# Substitutions in a nanobody directed at Tpk1

The target is Tpk1 from Arundo donax.

Target sequence: MGNINVLHLFPNVKIVLLSDDCLIFLLPKTHRHEIHIERLVEGPHCGLIPIGMPSTGTTATGLRWNLDNASMSYGGLISTSNIVEEDTVTITSDSDLIWTISLRN

Starting nanobody, numbered sequentially along the chain: QVQLVETGGGLVQTGGSLRLSCKASGRTSSLKDMGWFRQAPGKERDFVAKILFFPNILTYADSVKGRFTISRDNASNMVYLLMNNLKPEDTAVYYCAARLSITKNIDNPKYYDYWGQGTQVTVSS

The two are predicted to dock like this:
């Protein structure tokens, strides 16, 4: 486990970068994200976590456990132990999401 | 310093296609992402698309997803915006933008450090 740095001091800080064991990025809602996986550096473990509001519709492809307009909430479904299966992961959601992915050493 | 130059704008009919290009020159090794904004008359600059260099994440505004494709050529420091199935509401000045920091809101133009001069795209009925 490397050093962990969390920047959540103000509402306009949207990206949290953690230590050399994983990457954590904010994916803003209402946009389509295409994540091109660098397999030599990233993965295979990944996750999606809604922030602010529960999601009523999240679609993600390229994962071992894809999401198809799935609901996600703090007390319900979240995808924190997923696996990258494809070179490209696509993500769309009605909530801001945190994308996490492990770093290979 | 970084300079950004857009090319490829013009007049096109509805349903047509254009490819915009943005060449970055100068001290480009510190850039973290590049992208496109657009501004229609009387409107604010709106986010269109961006490409984060690492991790490699492409992000599109909802209004253009499925029609526009952003891409990057690292060797030439070029970023492209392929615009397909153009509509009159896509008429705007398109600006290339780039930034050194990714800890701030991607939708807000004030957090982008470098801007091109803009290229006009006009989509006629």
């Amino acid at each position: 486990m490397g050093n962990i740095n969390v920047l959540h001091l103000f509402p306009n800080v949207k990206i949290v970068l953690l230590s050399d064991d994983c990457l954590i990025f904010l994916l803003p809602k209402t946009h389509r994200h295409e994540i091109h996986i660098e397999r030599l550096v990233e993965g295979p473990h990944c996750g999606l976590i809604p922030i602010g509001m529960p999601s009523t519709g999240t679609t993600a492809t390229g994962l071992r456990w894809n999401l198809d307009n799935a609901s996600m909430s703090y007390g319900g479904l979240i995808s924190t132990s997923n696996i990258v299966e494809e070179d490209t992961v696509t993500i769309t959601s009605d909530s801001d999401l945190i994308w996490t992915i492990s770093l290979r050493n | 310093q970084v300079q950004l130059v857009e090319t490829g704008g013009g007049l096109v009919q509805t349903g047509g296609s254009l490819r915009l290009s943005c060449k970055a020159s100068g001290r480009t090794s510190s850039l973290k992402d590049m992208g496109w904004f657009r501004q229609a008359p009387g409107k604010e600059r709106d986010f269109v698309a961006k490409i984060l260099f690492f991790p490699n994440i492409l992000t599109y505004a909802d209004s253009v997803k499925g029609r526009f494709t952003i891409s990057r050529d690292n060797a030439s420091n070029m970023v492209y915006l392929l615009m397909n199935n153009l509509k009159p509401e896509d008429t705007a000045v398109y600006y290339c933008a780039a930034r050194l920091s990714i800890t701030k809101n991607i939708d807000n133009p004030k957090y982008y450090d470098y801007w091109g001069q803009g290229t006009q795209v006009t989509v006629s009925s």

All structures here are computed, so every effect on binding is a prediction rather than a measurement.

## Round 1: Ile106Val and Asp107Arg

The starting nanobody is the first working design. In its CDR3, Ile106 rests against target Pro28 and His31, and Asp107 hydrogen-bonds to the same histidine. Shortening the first and reversing the charge of the second renders the binder far less sticky in the model. No reliable pose emerges. Arginine cannot accept a hydrogen bond as aspartate does, which may matter beside His31.

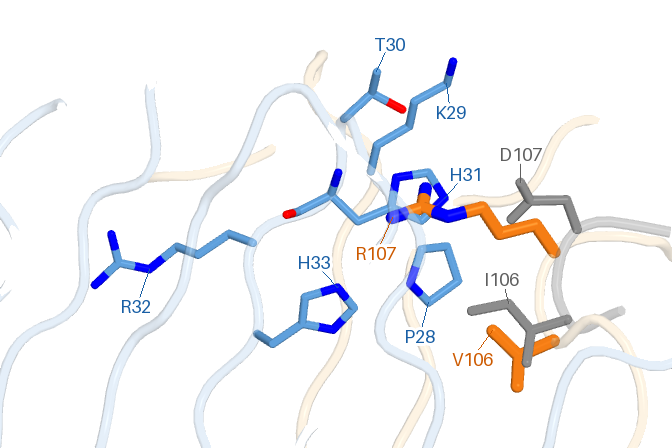
Ile106Val and Asp107Arg are overlaid on the earlier pose near target Pro28 and His31, with old side chains gray, new ones orange and target residues blue. In every panel, a dashed line is a polar contact in that particular model; only those that persist from model to model count as bonds in the text.

## Round 2: Asp33Glu, Leu52Thr, Leu58Pro and Lys104Tyr

In CDR2, Leu52 touches target Phe25, while Leu58 lies against target His36 and forms a backbone hydrogen bond with target Glu34. Asp33 (CDR1) and Lys104 (CDR3) make no lasting contact. Predicted binding shows a large loss relative to the working design, and the placement is uncertain. Proline lacks an amide hydrogen and could disrupt the backbone pairing, although it is only one suspect.

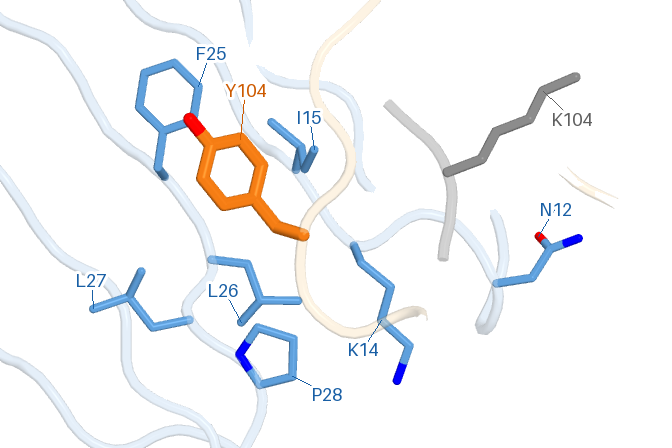
Lys104Tyr is overlaid on the earlier pose near target Ile15 and Leu26.

## Round 3: Leu52Pro, Thr59Gly, Ile102Leu and Asn105Ser

Leu52 and CDR3 Ile102 both contact target Phe25. Thr59, in CDR2, nestles against target His31 and His33 and hydrogen-bonds to the latter, while Asn105 has no steady partner. The computed consequence is greatly weakened binding, with no dependable pose. Glycine removes the threonine's hydroxyl and methyl groups, and proline may distort the start of CDR2.

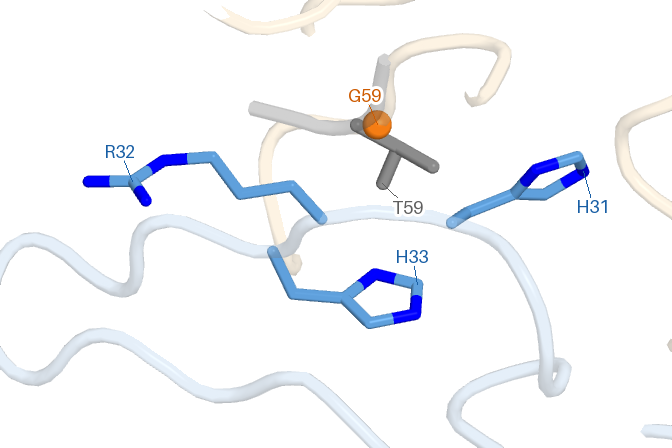
Thr59Gly is overlaid on the earlier pose beside target His31 and His33.

## Round 4: Asn56Tyr and Lys104Thr

Asn56, in CDR2, touches target His36 and pairs with its backbone, whereas Lys104 is unengaged. These substitutions render the modelled binder less sticky. Tyr56 keeps both interactions. Thr104 reaches target Pro11, Ile15 and Leu26 and hydrogen-bonds to the Pro11 backbone, and Leu58 now also leans on target Glu34. These added contacts leave the loss unexplained.

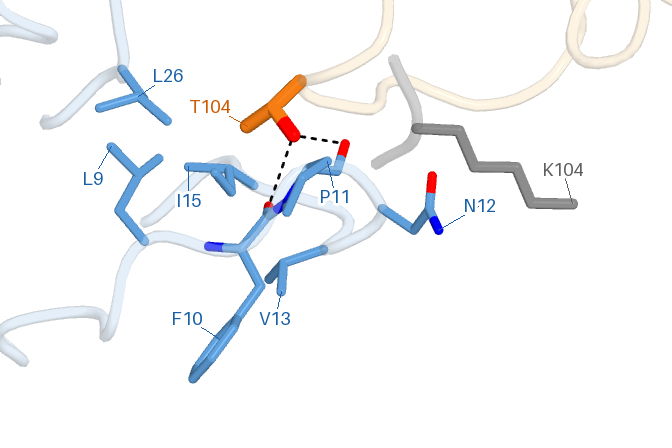
Lys104Thr is shown near target Pro11, Ile15 and Leu26, with the old binder overlaid on the new pose.

## Round 5: Ile57Leu, Leu58Phe, Thr59Met and Thr103Leu

Binder residues 57 to 59 run along a target strand: Ile57 meets Ile35, Leu58 meets Glu34 and His36, and Thr59 meets His31 and His33. Thr103, in CDR3, has no regular contact. The predicted result is a large loss against the working design, and docking is unresolved. Isoleucine and threonine branch at the beta carbon, which favors strand geometry, so replacing both may loosen this segment.

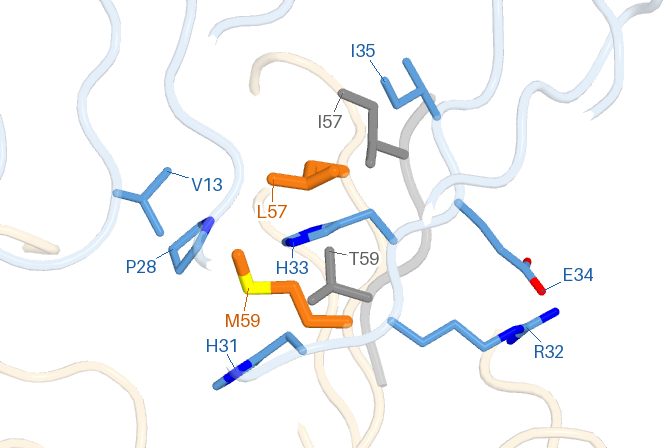
Ile57Leu and Thr59Met appear near target His31, His33 and Ile35.

## Round 6: Pro55Gly and Ile106Leu

Pro55, in CDR2, sits on target Leu23 and Phe25, and Ile106 on target Pro28 and His31. The predicted consequence is much weaker binding, without a trustworthy pose. Glycine gives up both the nonpolar ring and the backbone restraint of proline, a plausible cost that cannot be separated from the change at 106.

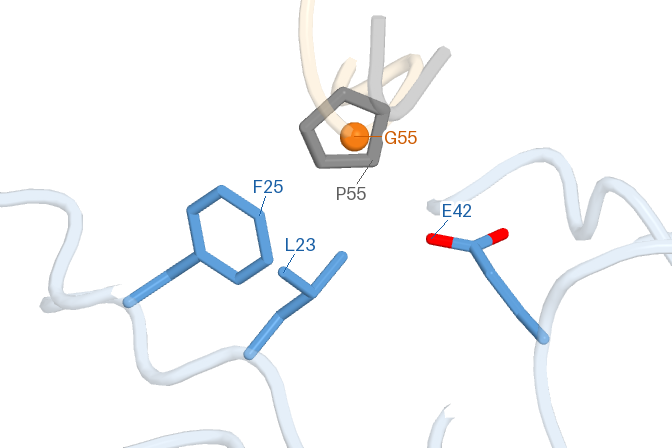
Pro55Gly appears beside target Leu23 and Phe25.

## Round 7: Pro55Leu and Thr103Leu

Leucine replaces both Pro55, which covers target Leu23 and Phe25, and the unengaged Thr103. The pair is expected to render the binder far less sticky, and no clear binding mode appears. Leucine is amply hydrophobic, so the site at 55 may depend on proline's shape or rigidity.

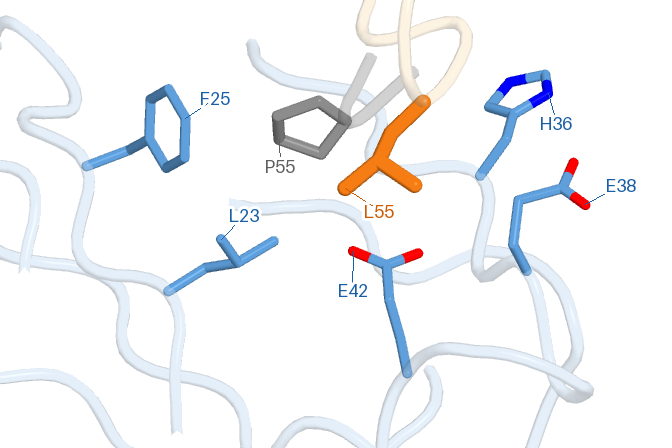
Pro55Leu is overlaid on the earlier pose near target Leu23 and Phe25.

## Round 8: Pro55Tyr, Thr59Glu, Lys104Tyr and Tyr111Leu

Pro55 contacts target Leu23 and Phe25, and Thr59 contacts target His31 and His33. Neither Lys104 nor Tyr111, both in CDR3, holds the target. Computed binding falls far below that of the working design, and the pose is unreliable. Both compact contact residues become much longer and may no longer fit.

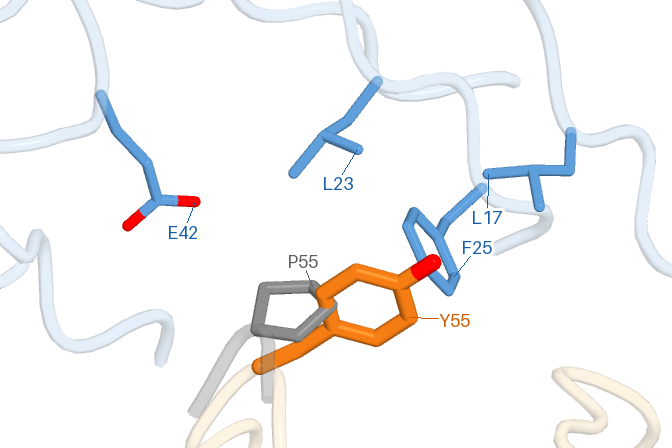
Pro55Tyr is overlaid on the earlier pose near target Leu23, Phe25 and Glu42.

## Round 9: Leu58Gly and Ile102Asp

Leu58 pairs with the backbone of target Glu34 and covers target His36, while Ile102 touches target Phe25. The modelled consequence is sharply weakened binding, with no settled orientation. Glycine probably leaves the paired strand too flexible, and aspartate brings a charge to a nonpolar surface.

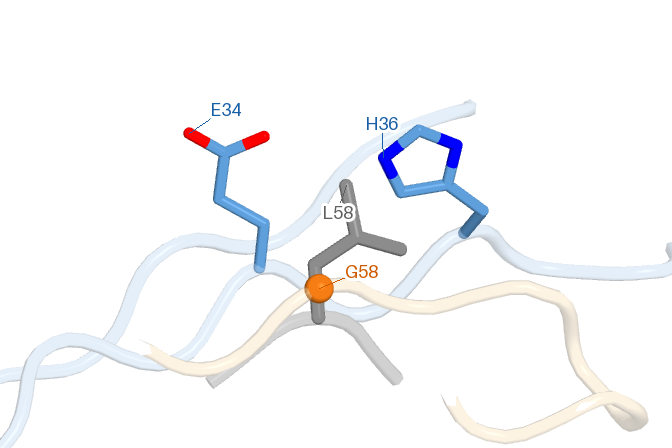
Leu58Gly is overlaid on the earlier pose beside target Glu34 and His36.

## Round 10: Pro55Val and Thr103Asn

Pro55 lies on target Leu23 and Phe25, whereas Thr103 has no stable partner. In the prediction, these substitutions render the binder much less sticky, and its position is doubtful. Valine is close to proline in size but does not lock the backbone, suggesting again that the ring matters.

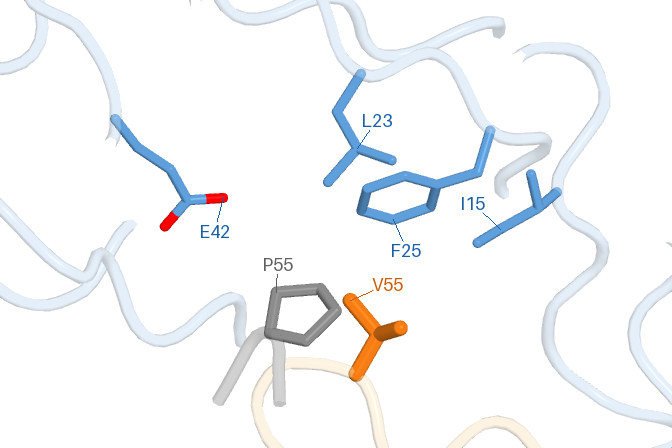
Pro55Val appears near target Leu23 and Phe25.

## Round 11: Asn56His, Ile57Lys, Ile102Phe and Asn105Met

Asn56 pairs with target His36, Ile57 touches target Ile35, Ile102 touches target Phe25, and Asn105 is free. The variant shows a large predicted loss relative to the working design and yields no convincing complex. Lysine places a charge against nonpolar Ile35, and phenylalanine at 102 may crowd Phe25.

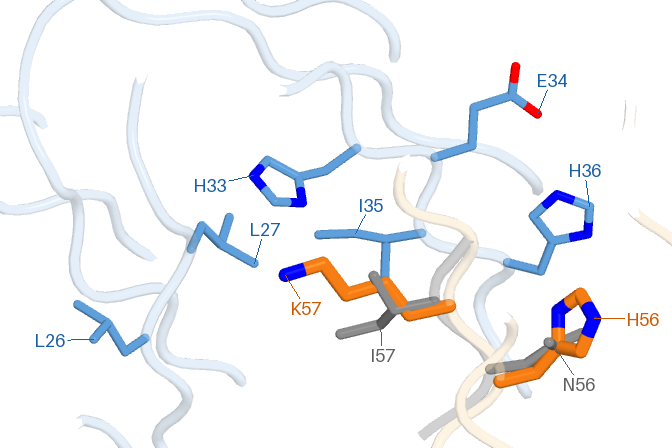
Ile57Lys and Asn56His are overlaid on the earlier pose near target Ile35 and His36.

## Round 12: Phe54Glu, Asn56Gly, Ile57Leu and Leu58Thr

Phe54, in CDR2, rests on target Leu23, and binder residues 56 to 58 line target Glu34, Ile35 and His36. The expected consequence is severely weakened binding, and the pose remains undetermined. Trading an aromatic ring for a carboxylate beside a leucine is probably costly, as may be reshaping so much of the strand.

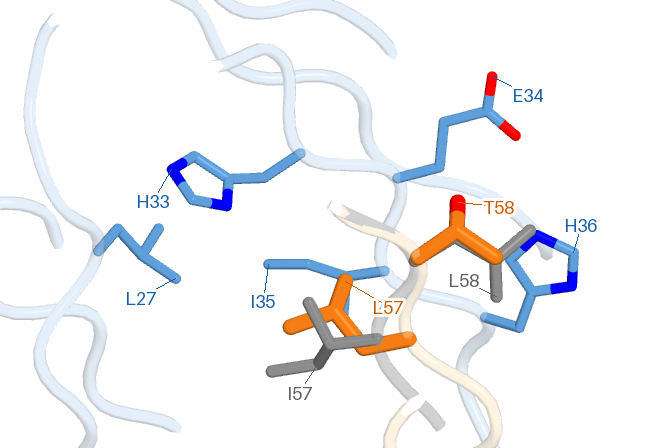
Ile57Leu and Leu58Thr are overlaid on the earlier pose along target Glu34, Ile35 and His36.

## Round 13: Pro55Leu and Ile102Val

Pro55 and Ile102 share target Phe25, and the proline also touches target Leu23. Their replacement renders the computed binder far less sticky, with no credible pose. Pro55Leu has now accompanied a large loss with two different partners, making it the likelier cause.

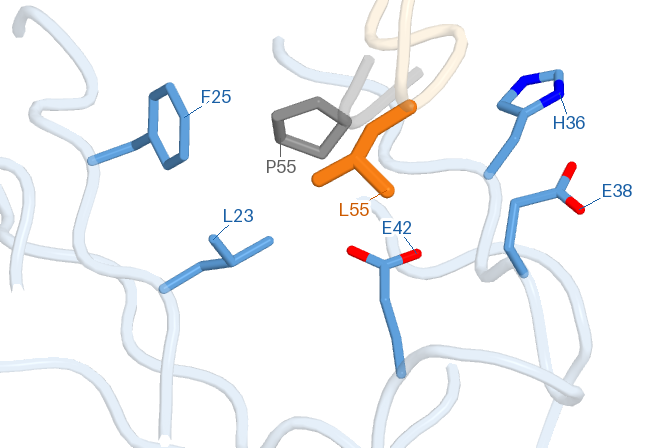
Pro55Leu is overlaid on the earlier pose beside target Leu23 and Phe25.

## Round 14: Asn56Lys and Thr103Asn

Asn56 touches target His36 and hydrogen-bonds to its backbone, while Thr103 makes no steady contact. Predicted binding shows a gain over the working design, and both substitutions are carried forward. Lys56 keeps the same interactions, and Asn103 remains unengaged, so the contacts do not explain the gain. The tolerance of Thr103Asn here does point to Pro55Val as the problem in round 10.

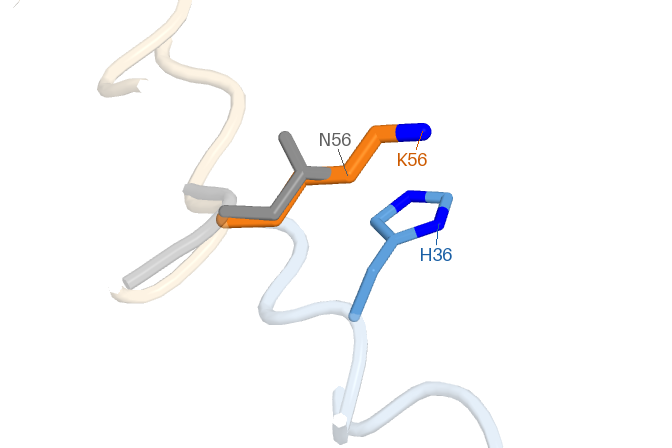
Asn56Lys appears beside target His36.

## Round 15: Leu52Ile and Ile102Val

Leu52 and Ile102 each lie against target Phe25. The predicted consequence is strengthened binding, and this variant becomes the working design. Ile52 and Val102 both still touch Phe25. These small changes preserve nonpolar character and may improve the fit around its ring, though neither can be credited alone.

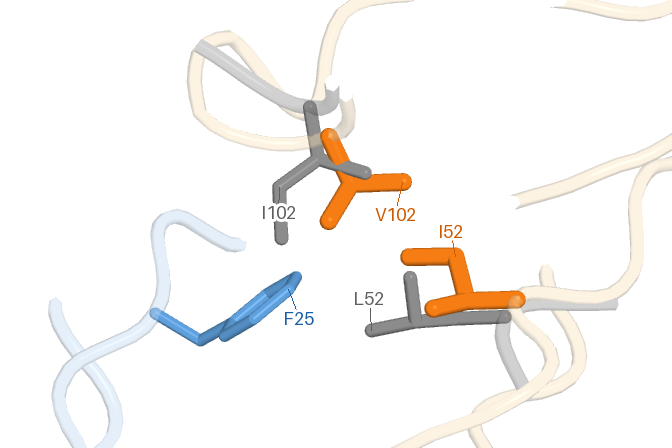
Ile102Val and Leu52Ile appear around target Phe25.

## Round 16: Thr59Arg and Asp107Lys

Thr59 hydrogen-bonds to target His33 and Asp107 to target His31, which both residues touch. The substitutions render the binder far less sticky in the model, and no reliable pose is found. Long, positive side chains probably cannot reproduce the short polar contacts with these histidines.

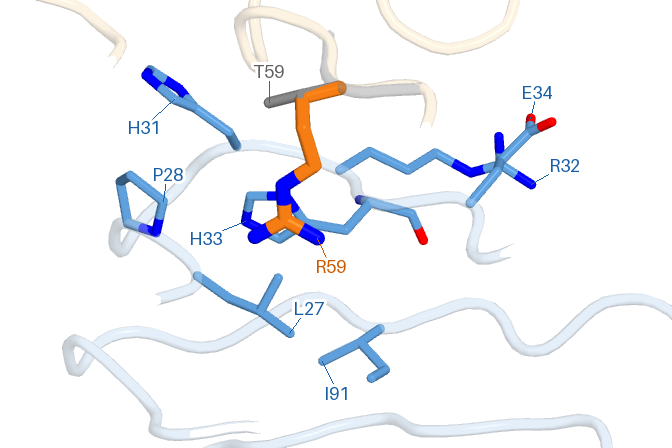
Thr59Arg is overlaid on the earlier pose near target His31, Arg32 and His33.

## Round 17: Ile52Gly, Phe54Tyr, Leu58Arg and Ile106Ala

Ile52 contacts target Phe25, Phe54 contacts target Leu23, and Leu58 lies along target Glu34 and His36. Ile106 by now only grazes target Pro28. The computed result is a large loss relative to the working design.

Gly52 and Ala106 make no steady contact, and Arg58 keeps the backbone bond but no longer covers His36. Tyr54 stays on Leu23 and adds a hydrogen bond to target Glu42. The lost packing apparently outweighs that bond.

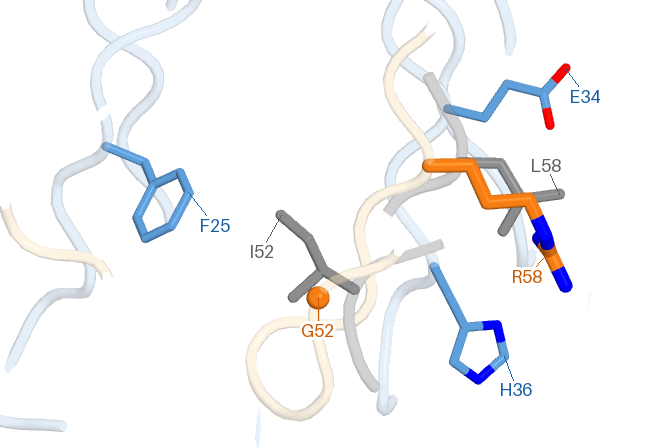
Leu58Arg and Ile52Gly appear near target Phe25, Glu34 and His36.

## Round 18: Phe53Tyr, Leu58Phe, Lys104Phe and Ile106Phe

Phe53 (CDR2) and Lys104 have no lasting contact, Leu58 engages target Glu34 and His36, and Ile106 brushes target Pro28. The modelled consequence is strengthened binding, and all four substitutions enter the working design.

Phe104 settles against target Leu9, Val13 and Leu26, while Phe58 preserves the backbone bond and the His36 contact. Tyr53 and Phe106 do not hold the target, but the unchanged Phe54 and Asn105 now reach target Val41 and Pro28, respectively. Covering a new hydrophobic patch with Phe104 is a plausible source of the gain, though its effect is not isolated.

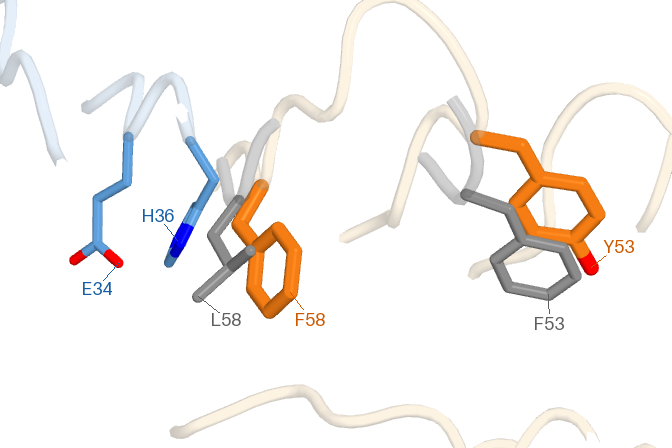
Leu58Phe and Phe53Tyr are shown with target Glu34 and His36.

## Round 19: Pro55Met and Thr59His

Pro55 still sits on target Leu23 and Phe25, and Thr59 against target His31 and His33. Replacing them is predicted to render the binder much less sticky and leaves its placement uncertain, so the working design stands. Flexible methionine and bulky histidine probably suit these compact sites poorly.

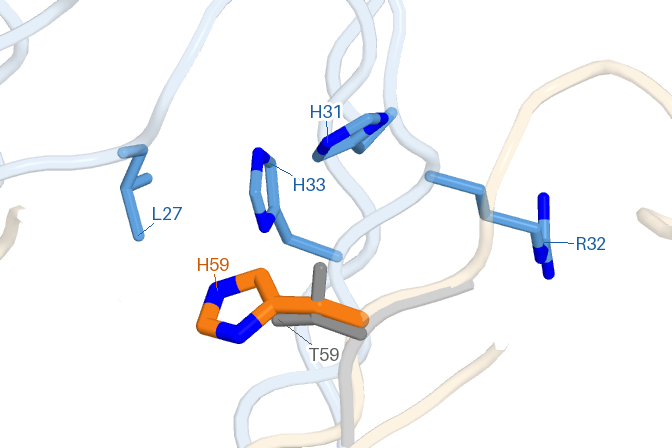
Thr59His is overlaid on the earlier pose near target His31 and His33.

## The final design

The best design is the round 18 variant, carrying Leu52Ile, Phe53Tyr, Asn56Lys, Leu58Phe, Ile102Val, Thr103Asn, Lys104Phe and Ile106Phe. Its predicted binding is far better than that of the starting nanobody, and its interface is modelled with confidence.

Final sequence: QVQLVETGGGLVQTGGSLRLSCKASGRTSSLKDMGWFRQAPGKERDFVAKIIYFPKIFTYADSVKGRFTISRDNASNMVYLLMNNLKPEDTAVYYCAARLSVNFNFDNPKYYDYWGQGTQVTVSS

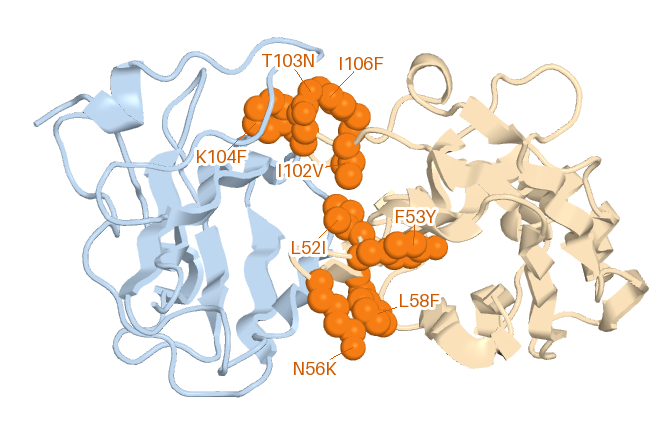
The final complex shows the target in pale blue and the binder in pale orange, with side chains that differ from the start as orange spheres.

## What the predictions favor against Tpk1

The predictions favor a binder that pairs with a target strand and covers the nonpolar surface nearby. Binder Lys56, Phe58 and Tyr60 form backbone hydrogen bonds with target His36, Glu34 and Arg32, respectively, with leucine or phenylalanine at 58 covering His36. Target Phe25 is met by Ile52, Pro55, Ile57 and Asn105, while Phe54 reaches target Val41 and Glu42.

The target's His31 and His33 appear to prefer the short polar side chains of Asp107 and Thr59, with framework Phe47 also against His31. In CDR3, Phe104 covers target Leu9, Val13 and Leu26, and Asn103 now hydrogen-bonds to the backbone of target Lys14. Small aliphatic residues are favored at 102, although Val102 makes no steady contact in the final model.

The models argue against replacing Pro55, Ile57 or Thr59, putting a positive charge at 107, or placing glycine or proline at 52 or 58. Every variant with such a change shows a large predicted loss, but each carries other substitutions too, so these cautions remain inferences.